Target, nitrogen regulatory protein P-II from Syntrophus: MMKMLMIVYAETVDQDVMAALAQVDIKKFIKMERVMGRSPEIENMAQEGSIYWTEKYILLMLAVKDEEVQNVTDMFRKLKKEHPVKGGYHVFVVPMEQLL

Starting nanobody, numbered sequentially along the chain: QVQLQESGGGSVQAGGSLRLSCVASGSTFTFTFMDWYRQAPGKQRELVAGILYSGRKNYGDFVKGRFTISRDNAKNTVYLQMDSLKPEDTAVYYCAAIRSLTGSPYDYYWGHGTQVTVSS

Co-folded model of the target and the binder:
Amino acid sequence: MMKMLMIVYAETVDQDVMAALAQVDIKKFIKMERVMGRSPEIENMAQEGSIYWTEKYILLMLAVKDEEVQNVTDMFRKLKKEHPVKGGYHVFVVPMEQLL
Amino acid sequence: QVQLQESGGGSVQAGGSLRLSCVASGSTFTFTFMDWYRQAPGKQRELVAGILYSGRKNYGDFVKGRFTISRDNAKNTVYLQMDSLKPEDTAVYYCAAIRSLTGSPYDYYWGHGTQVTVSS
Repeated sequence: MMKMLMIVYAETVDQDVMAALAQVDIKKFIKMERVMGRSPEIENMAQEGSIYWTEKYILLMLAVKDEEVQNVTDMFRKLKKEHPVKGGYHVFVVPMEQLL
Repeated sequence: QVQLQESGGGSVQAGGSLRLSCVASGSTFTFTFMDWYRQAPGKQRELVAGILYSGRKNYGDFVKGRFTISRDNAKNTVYLQMDSLKPEDTAVYYCAAIRSLTGSPYDYYWGHGTQVTVSS
């Protein structure tokens, strides 16, 4: 039926993510900006004398049909493989029911 | 009815340079992913470089800083500047753009290719 995609990525690639969503005609989502996060991948890159995380993240929430889940997630697999960034790309597929 | 047209190929001596261009026409949108691939005789097609809508770039390991990909979104054009060319760079170079993000697996639009020949 429907799934909730929760997608976390560094704000530096947001322009490309927005372009990709537009290409597949996804127009409805919630975007949370300036999300701070910590992960093992970036702990060794923290600068001395600064706060201990160096990446600002964006969290997207979008509801998609089950048959569209793989196509959206494959886009992020291509991004992760070919255009990696600090902090990476994280995609979570969550069962959902929208009551309103 | 999207068409990709490569140009700029040719013959050069080792150490020389070439600039490839690829113009996309017939699209109702600007492609997020645009890539250059190459295929030498008897070898599989391999990624040379890719570029995202924003200009973020990726290169195949064999490039080692010799090539530079760029794009002009207003002209729907992607470029490949190839410097310090070697005989092993001899191949047909193909422009590719992702046709659909809603099909599985991805479909690409492909150009017809442009020949690059590097002689010793």

All structures and binding effects described here were computed, and none was measured.

## Variant 1: F33W+R56Q+T102L

In the starting binder, Phe33 (CDR1) lay against the target's Lys78 and Leu79. Arg56 (CDR2) touched target Val13 and hydrogen-bonded to the Thr12 backbone, while the backbone of Thr102 (CDR3) bonded to target Asn71. The F33W+R56Q+T102L form was predicted to grip the target far less tightly. It could not be placed reliably, and no single mutation could be blamed.

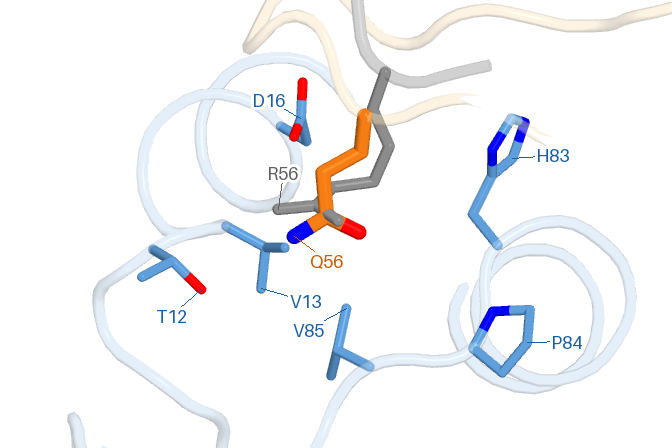
R56Q near target Thr12, Val13 and His83, with the old side chain gray, the new one orange and target residues blue. Throughout, dashed lines are the polar contacts of just the one model drawn; the text counts only contacts that most of the models share.

## Variant 2: F33N

This mutation replaced only the binder's Phe33, whose ring met target Lys78 and Leu79. F33N was predicted to hinder binding severely, and the model settled on no trustworthy arrangement. A small, polar asparagine probably could not cover the greasy surface formed by the leucine and the lysine's carbon chain.

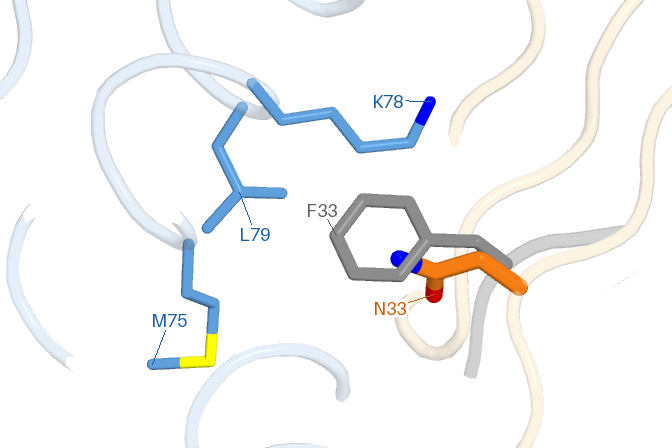
F33N laid onto the earlier pose, beside target Met75, Lys78 and Leu79.

## Variant 3: F33W+S104A

The binder's Phe33 was enlarged at target Lys78 and Leu79, and Ser104 in CDR3, which had no stable partner, lost its hydroxyl. With F33W+S104A installed, the nanobody was predicted to be an inferior binder. Its pose was uncertain. Tryptophan may have been too bulky, although it was never tested alone.

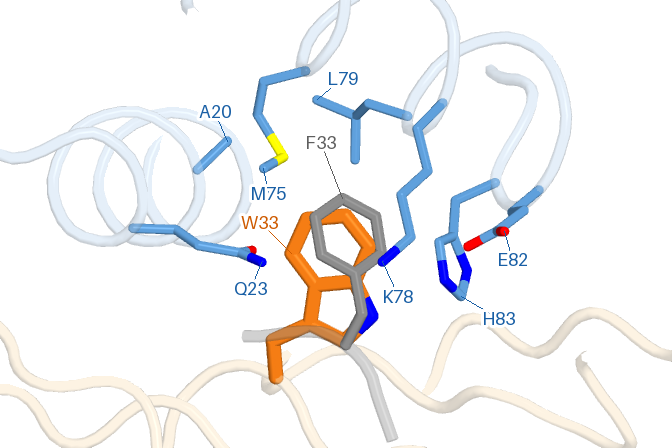
F33W among target Met75, Lys78, Leu79 and His83.

## Variant 4: R56V

The binder's Arg56 reached the target loop holding Thr12 and Val13. The R56V form was predicted to hold the target much less tightly, with no dependable pose. Valine is short and has no side-chain hydrogen-bond donor, so the result suggested that the starting design, in its particular pose, relied on arginine's reach.

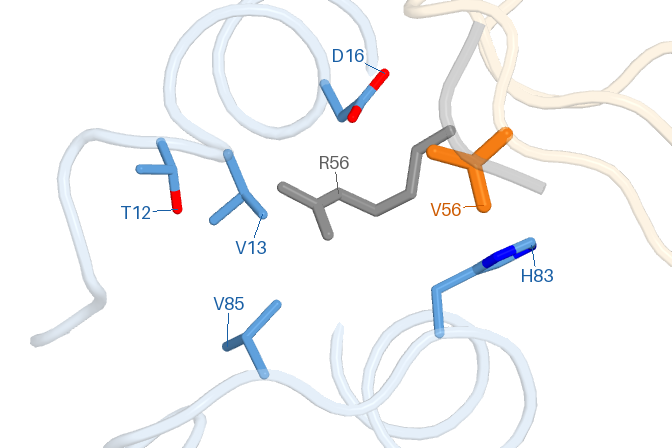
R56V near target Thr12, Val13 and His83.

## Variant 5: G50Y+S54Q

In the binder's CDR2, Gly50 only grazed target His83, while Ser54 hydrogen-bonded to target Asp16 through both backbone and side chain. G50Y+S54Q was predicted to hinder binding greatly, and the complex could not be modelled with confidence. Glutamine may have overshot the aspartate, or tyrosine may have lacked room where glycine had been.

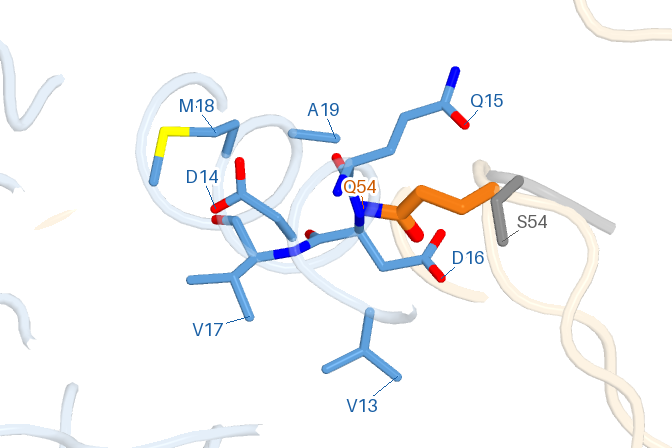
S54Q laid onto the earlier pose, near target Gln15, Asp16 and Ala19.

## Variant 6: F29G+T32V+Y106F

The binder's Phe29 (CDR1) rested against target Gln23, Thr32 (CDR1) hydrogen-bonded to Gln23 and the Ala20 backbone, and Tyr106 (CDR3) leaned on target Lys78. With F29G+T32V+Y106F installed, the binder was expected to be inferior. No clear pose emerged, leaving the cause open. Removing the Phe29 ring might have loosened CDR1, but the loss of either hydroxyl could also have contributed.

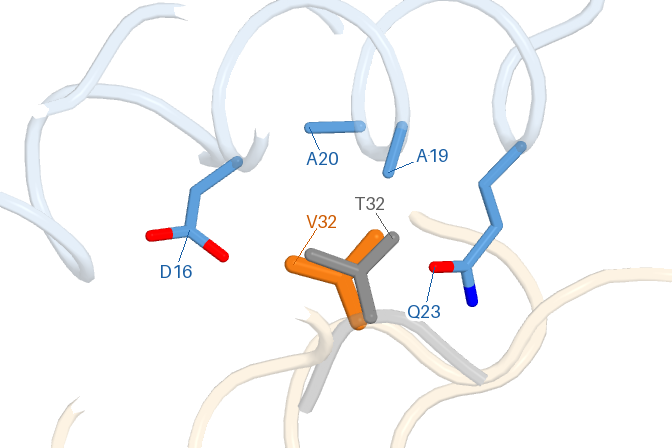
T32V beside target Ala19, Ala20 and Gln23.

## Variant 7: S104G

The binder's Ser104 made no lasting contact with the target. The S104G form was predicted to grip more tightly and became the current lead. Gly104 had no steady partner either, so its contacts did not explain the gain. Glycine permits backbone angles that other residues disfavor, which may have helped CDR3 settle.

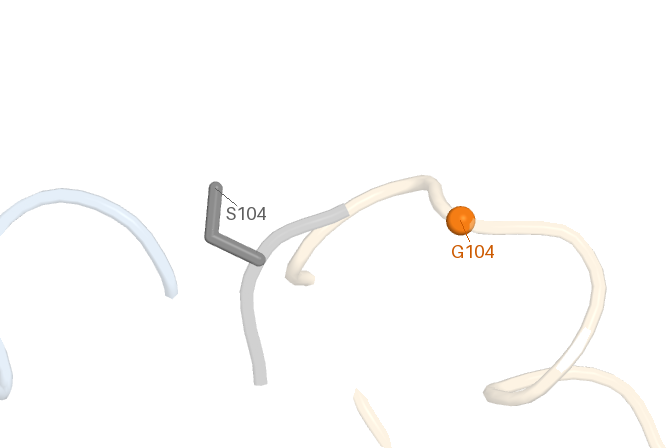
S104G with the old binder laid onto the new pose and no target residue near enough to draw.

## Variant 8: T102V

In the current lead, Thr102 sat against target Asn71. For this binder, T102V was predicted to be binding-neutral, and it was not kept. Val102 touched target Asp25 instead, and the binder's Leu101 lost contact with target Met75. Valine resembles threonine in shape, so the hydroxyl apparently added little.

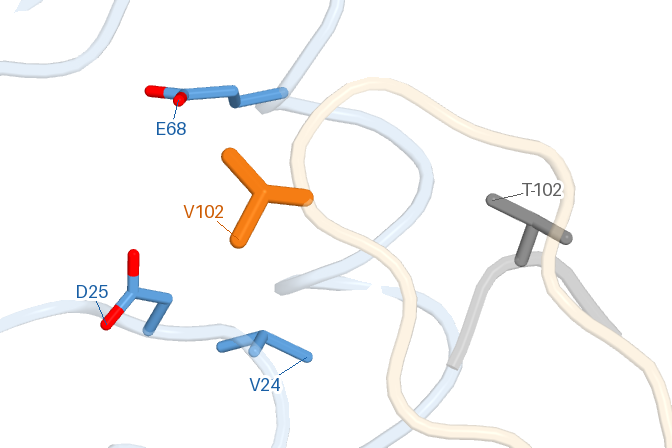
T102V near target Val24, Asp25 and Glu68, with the old binder laid onto the new pose.

## Variant 9: K57T+I98L

The binder's Lys57 (CDR2) brushed target His83. Ile98 (CDR3) touched target Lys78 and bonded to Gln23 through its own backbone. With K57T+I98L installed, the binder was predicted to be roughly equivalent, so the current lead stood. Thr57 remained peripheral. Leu98 kept the backbone bond but left Lys78, and the binder's Thr102 left target Asn71. Those lost contacts seemed to matter little.

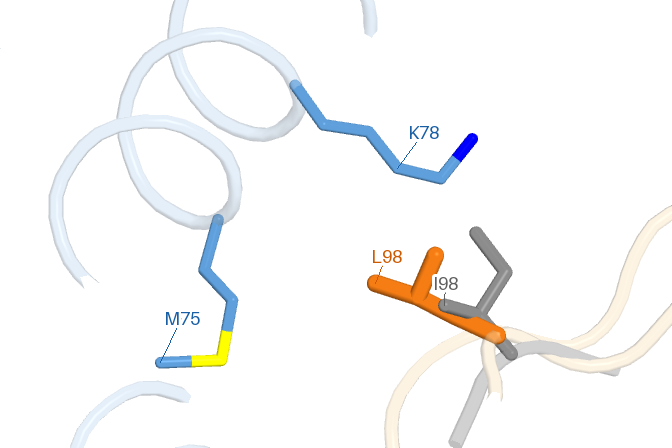
I98L near target Met75 and Lys78.

## Variant 10: R56V+L101N

The current lead's Arg56 bonded to target Thr12 and touched Val13. Its Leu101 (CDR3) nestled against target Asn71, Asp74 and Met75, with a backbone bond to Asn71. The R56V+L101N form was predicted to grip far less tightly and had no reliable placement. Asparagine would cover methionine poorly, but R56V alone had been as damaging in the starting design.

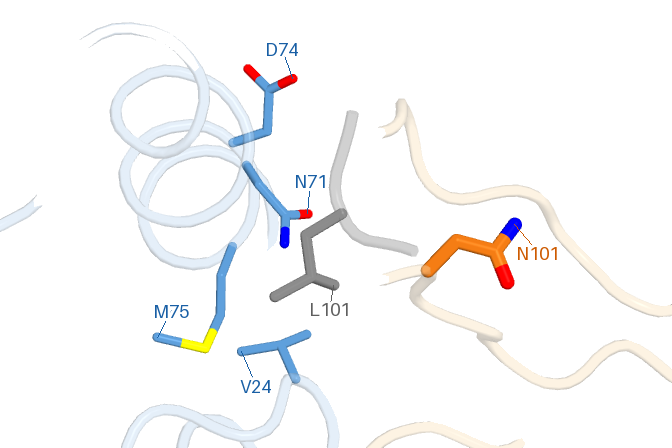
L101N laid onto the earlier pose, beside target Asn71, Asp74 and Met75.

## Variant 11: S100V+T102R+Y106L

In the current lead's CDR3, Ser100 skimmed target Asn71, Thr102 rested against it, and Tyr106 no longer had a steady contact. S100V+T102R+Y106L was predicted to help binding, and all three mutations were carried forward.

Val100 met target Gln23 and Val24. Leu106 lay along target Asp74, Met75 and Lys78, bonding to Asp74 through its own backbone, while Arg102 only grazed target Asp25. The binder's Leu47 also gained target Glu82, and Leu101 lost Met75. Better nonpolar coverage of the target's helices was a plausible reason, though no mutation was isolated.

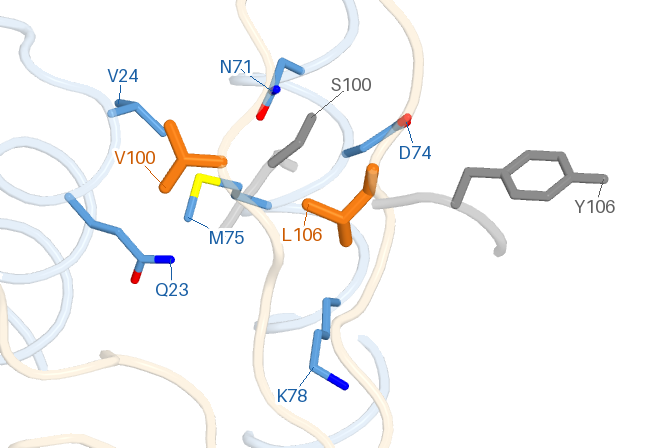
Y106L and S100V near target Gln23, Val24, Met75 and Lys78, with the old binder laid onto the new pose.

## Variant 12: T32I+R56V

The binder's Thr32 hydrogen-bonded to target Gln23 and the backbones of Ala19 and Ala20. Arg56 by now lay against target His83 instead of Thr12 and Val13. With T32I+R56V installed, the nanobody was predicted to be a superior binder, and it became the current lead.

Ile32 gave up the hydrogen bonds and covered target Ala19 and Ala20, whose methyl groups suit a nonpolar partner. Val56 made only glancing contacts. Binder Thr30 gained a backbone bond to target Gln23 as Ile98 lost its own, Phe33 reached His83, and Tyr37 bonded to Glu82. Binder Phe29 and Tyr53 left target Gln23 and Gln15, respectively. R56V may have become tolerable because arginine had already left its earlier partners, or because Ile32 compensated.

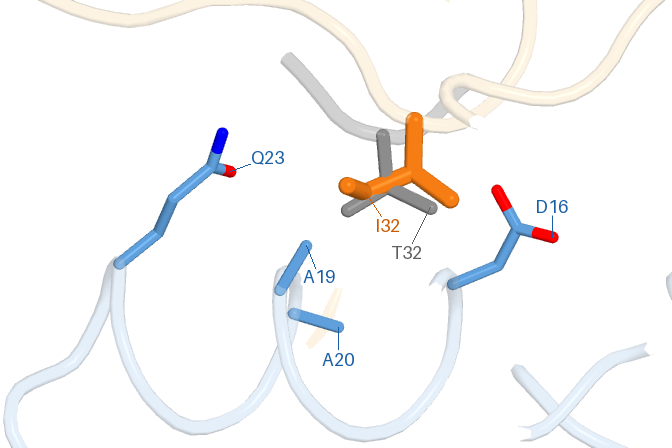
T32I beside target Ala19, Ala20 and Gln23.

## Variant 13: N58Q

The binder's Asn58 (CDR2) touched target Glu82 and hydrogen-bonded to its backbone. The N58Q form was predicted to grip less tightly and was dropped. Gln58 still touched Glu82 but lost the bond, although binder Tyr53 regained target Gln15. In this setting, the extra methylene probably put the amide out of register.

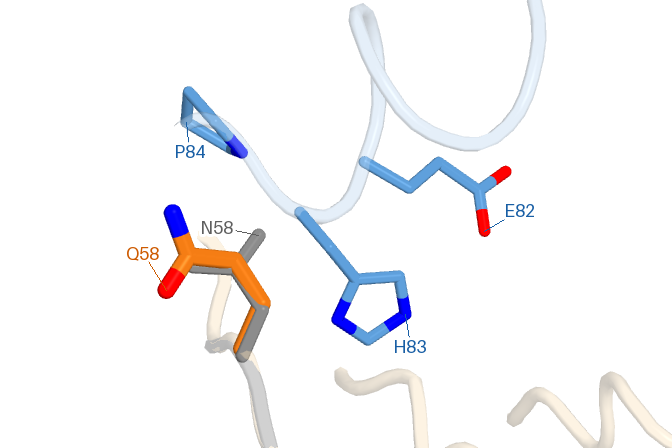
N58Q beside target Glu82, His83 and Pro84.

## Variant 14: N58Q+L101N

The binder's Asn58 bonded to the target's Glu82 backbone, and Leu101 now filled a nonpolar patch of target Ala20, Leu21, Val24, Val72 and Met75. N58Q+L101N was predicted to hinder binding.

Gln58 spread over target Glu82, His83 and Pro84 without a hydrogen bond. Asn101 left the patch, keeping only the backbone bond to target Asn71. Binder Arg102 gained a salt bridge to target Asp25 and a bond to the Val24 backbone, evidently too little to compensate. Since N58Q alone had also fared worse, the cost of L101N was unclear.

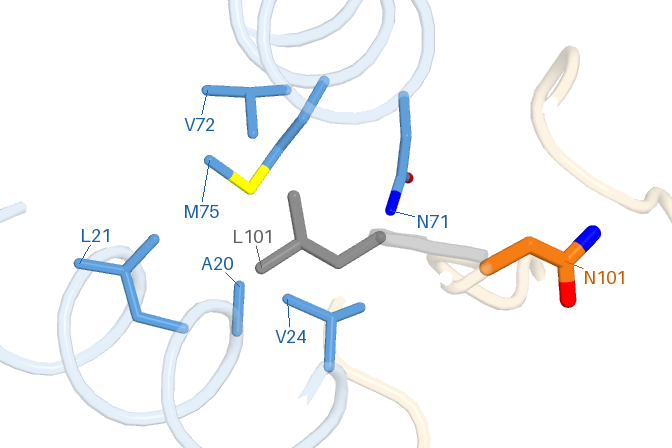
L101N among target Ala20, Leu21, Val24, Val72 and Met75.

## Variant 15: T30I+F33I+N58Q

The binder's Thr30 (CDR1) bonded to target Gln23 through its own backbone, Phe33 spanned target Met75, Lys78, Leu79 and His83, and Asn58 bonded to the Glu82 backbone. With T30I+F33I+N58Q installed, the binder was predicted to be far inferior.

Ile30 and Gln58 preserved those bonds, but Ile33 reached only target Leu79 and Glu82. The binder's Asp35 lost its salt bridge to target Lys78, Leu47 left Glu82, and Leu52 left Leu79, despite new bonds from Val56 to His83 and Tyr108 to Glu82. Losing the ring was a likely cause, consistent with F33N, though Ile30 may also have contributed.

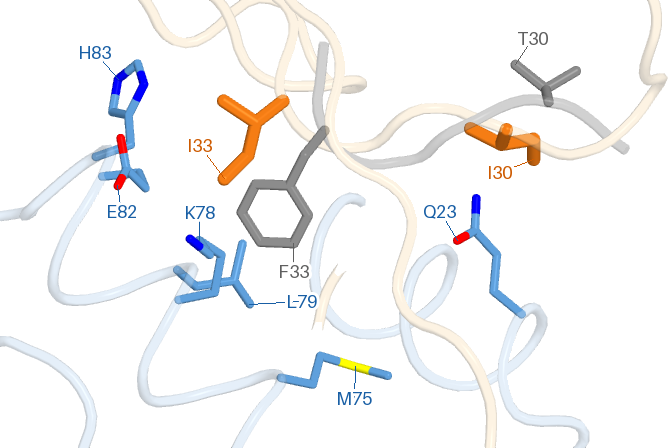
F33I and T30I with target Gln23, Lys78, Leu79, Glu82 and His83.

## Variant 16: D35N+K57P+N58Q

The binder's Asp35 (CDR1) formed a salt bridge with target Lys78 but sat close to the like-charged Glu82. Lys57 brushed target His83, and Asn58 bonded to the Glu82 backbone. The D35N+K57P+N58Q form was predicted to grip more tightly and became the current lead.

Asn35 hydrogen-bonded to target Glu82, Pro57 stayed peripheral, and Gln58 bonded to both His83 and the Glu82 backbone. Binder Phe33 shifted from target Lys78 toward Glu82, while Leu47 and Leu52 lost Glu82 and Leu79, respectively. The backbones of binder Val56 and Val100 gained bonds to target His83 and Gln23. Relieving the charge repulsion may have outweighed the lost salt bridge, and proline may have stiffened CDR2. Since N58Q had hurt alone, the gain apparently required one or both of its companions.

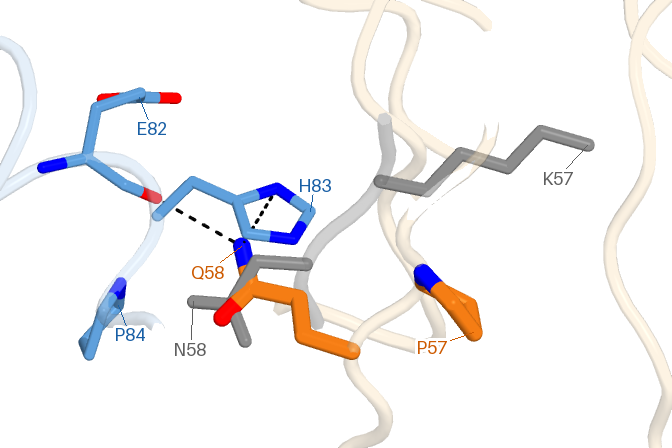
N58Q and K57P beside target Glu82, His83 and Pro84.

## Variant 17: T30F

The binder's Thr30 engaged target Gln23 only through a backbone bond. T30F was predicted to hinder binding severely. Phe30 kept the bond and added contact with target Ala19 and Gln23, while binder Arg102 lost target Asn71. These changes did not readily explain so large a drop; a bulkier hydrophobic residue may have disturbed CDR1.

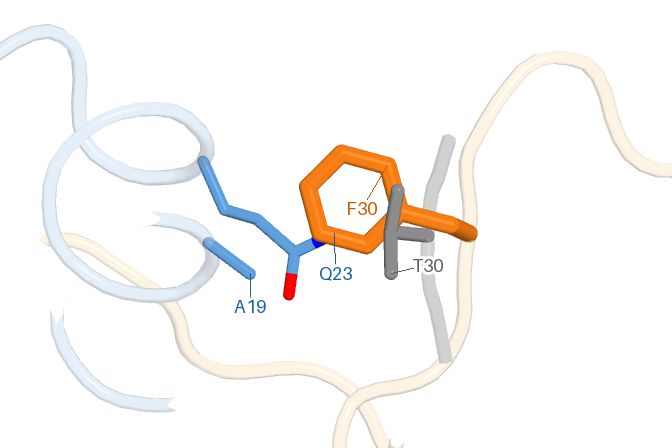
T30F beside target Ala19 and Gln23.

## Variant 18: S54L+I98M+G104L

The binder's Ser54 hydrogen-bonded to target Asp16, Ile98 just reached Glu82, and the Gly104 backbone now bonded to Lys78. With S54L+I98M+G104L installed, the binder was expected to be much inferior, and its position could not be resolved. Leucine at 54 cannot replace the hydroxyl's bond, and at 104 it restricts the backbone. Either could have been responsible, and a role for Met98 was not excluded.

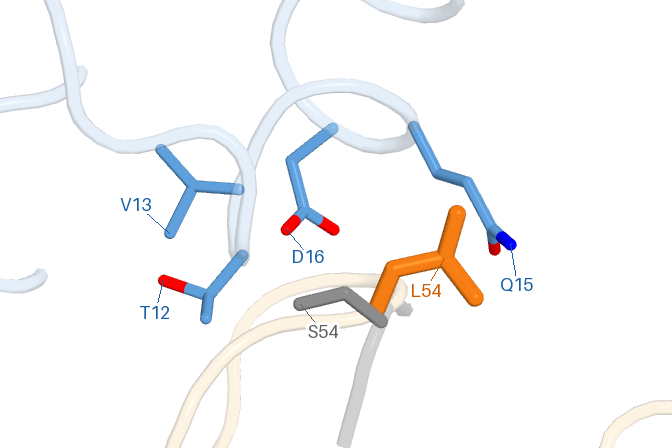
S54L laid onto the earlier pose, near target Thr12, Val13, Gln15 and Asp16.

## Final design

Variant 16 was the best overall, carrying T32I+D35N+R56V+K57P+N58Q+S100V+T102R+S104G+Y106L. Its interface was modelled confidently, and it was predicted to bind far better than the start.

Final sequence: QVQLQESGGGSVQAGGSLRLSCVASGSTFTFIFMNWYRQAPGKQRELVAGILYSGVPQYGDFVKGRFTISRDNAKNTVYLQMDSLKPEDTAVYYCAAIRVLRGGPLDYYWGHGTQVTVSS

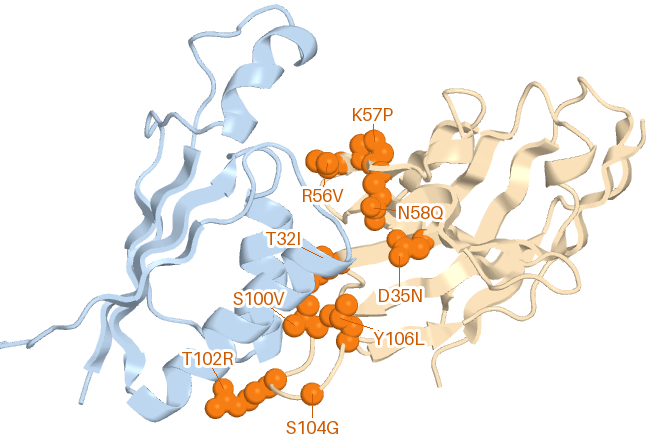
The final complex, with the target pale blue, the binder pale orange and side chains that differ from the start as orange spheres.

## What the target wants

The predictions favored nonpolar side chains against the target's helices: binder Ile32 over Ala19 and Ala20, Phe33 over Leu79, Glu82 and His83, and Leu106 along Lys78 and Glu82. Around these, they favored well-placed polar groups. The binder's Ser54, helped by the Tyr53 backbone, held target Asp16, while neutral Asn35, Gln58 and Tyr108 engaged Glu82, with Gln58 also bonding to His83. Binder Arg102 ended in a salt bridge with target Glu68. The backbones of binder Thr30 and Val100 held target Gln23, and that of Gly104 reached Lys78. Of the adopted mutations, only S104G was shown to help alone in the predictions.

The predictions argued against replacing binder Phe33, putting bulky hydrophobic residues at 30, or lengthening 54 or 104, although much of that evidence came from combined mutations. They also suggested avoiding an acidic side chain beside target Glu82. Binder positions 56 and 58 depended on context: valine and glutamine each lowered predicted binding alone, yet both belonged to the best design.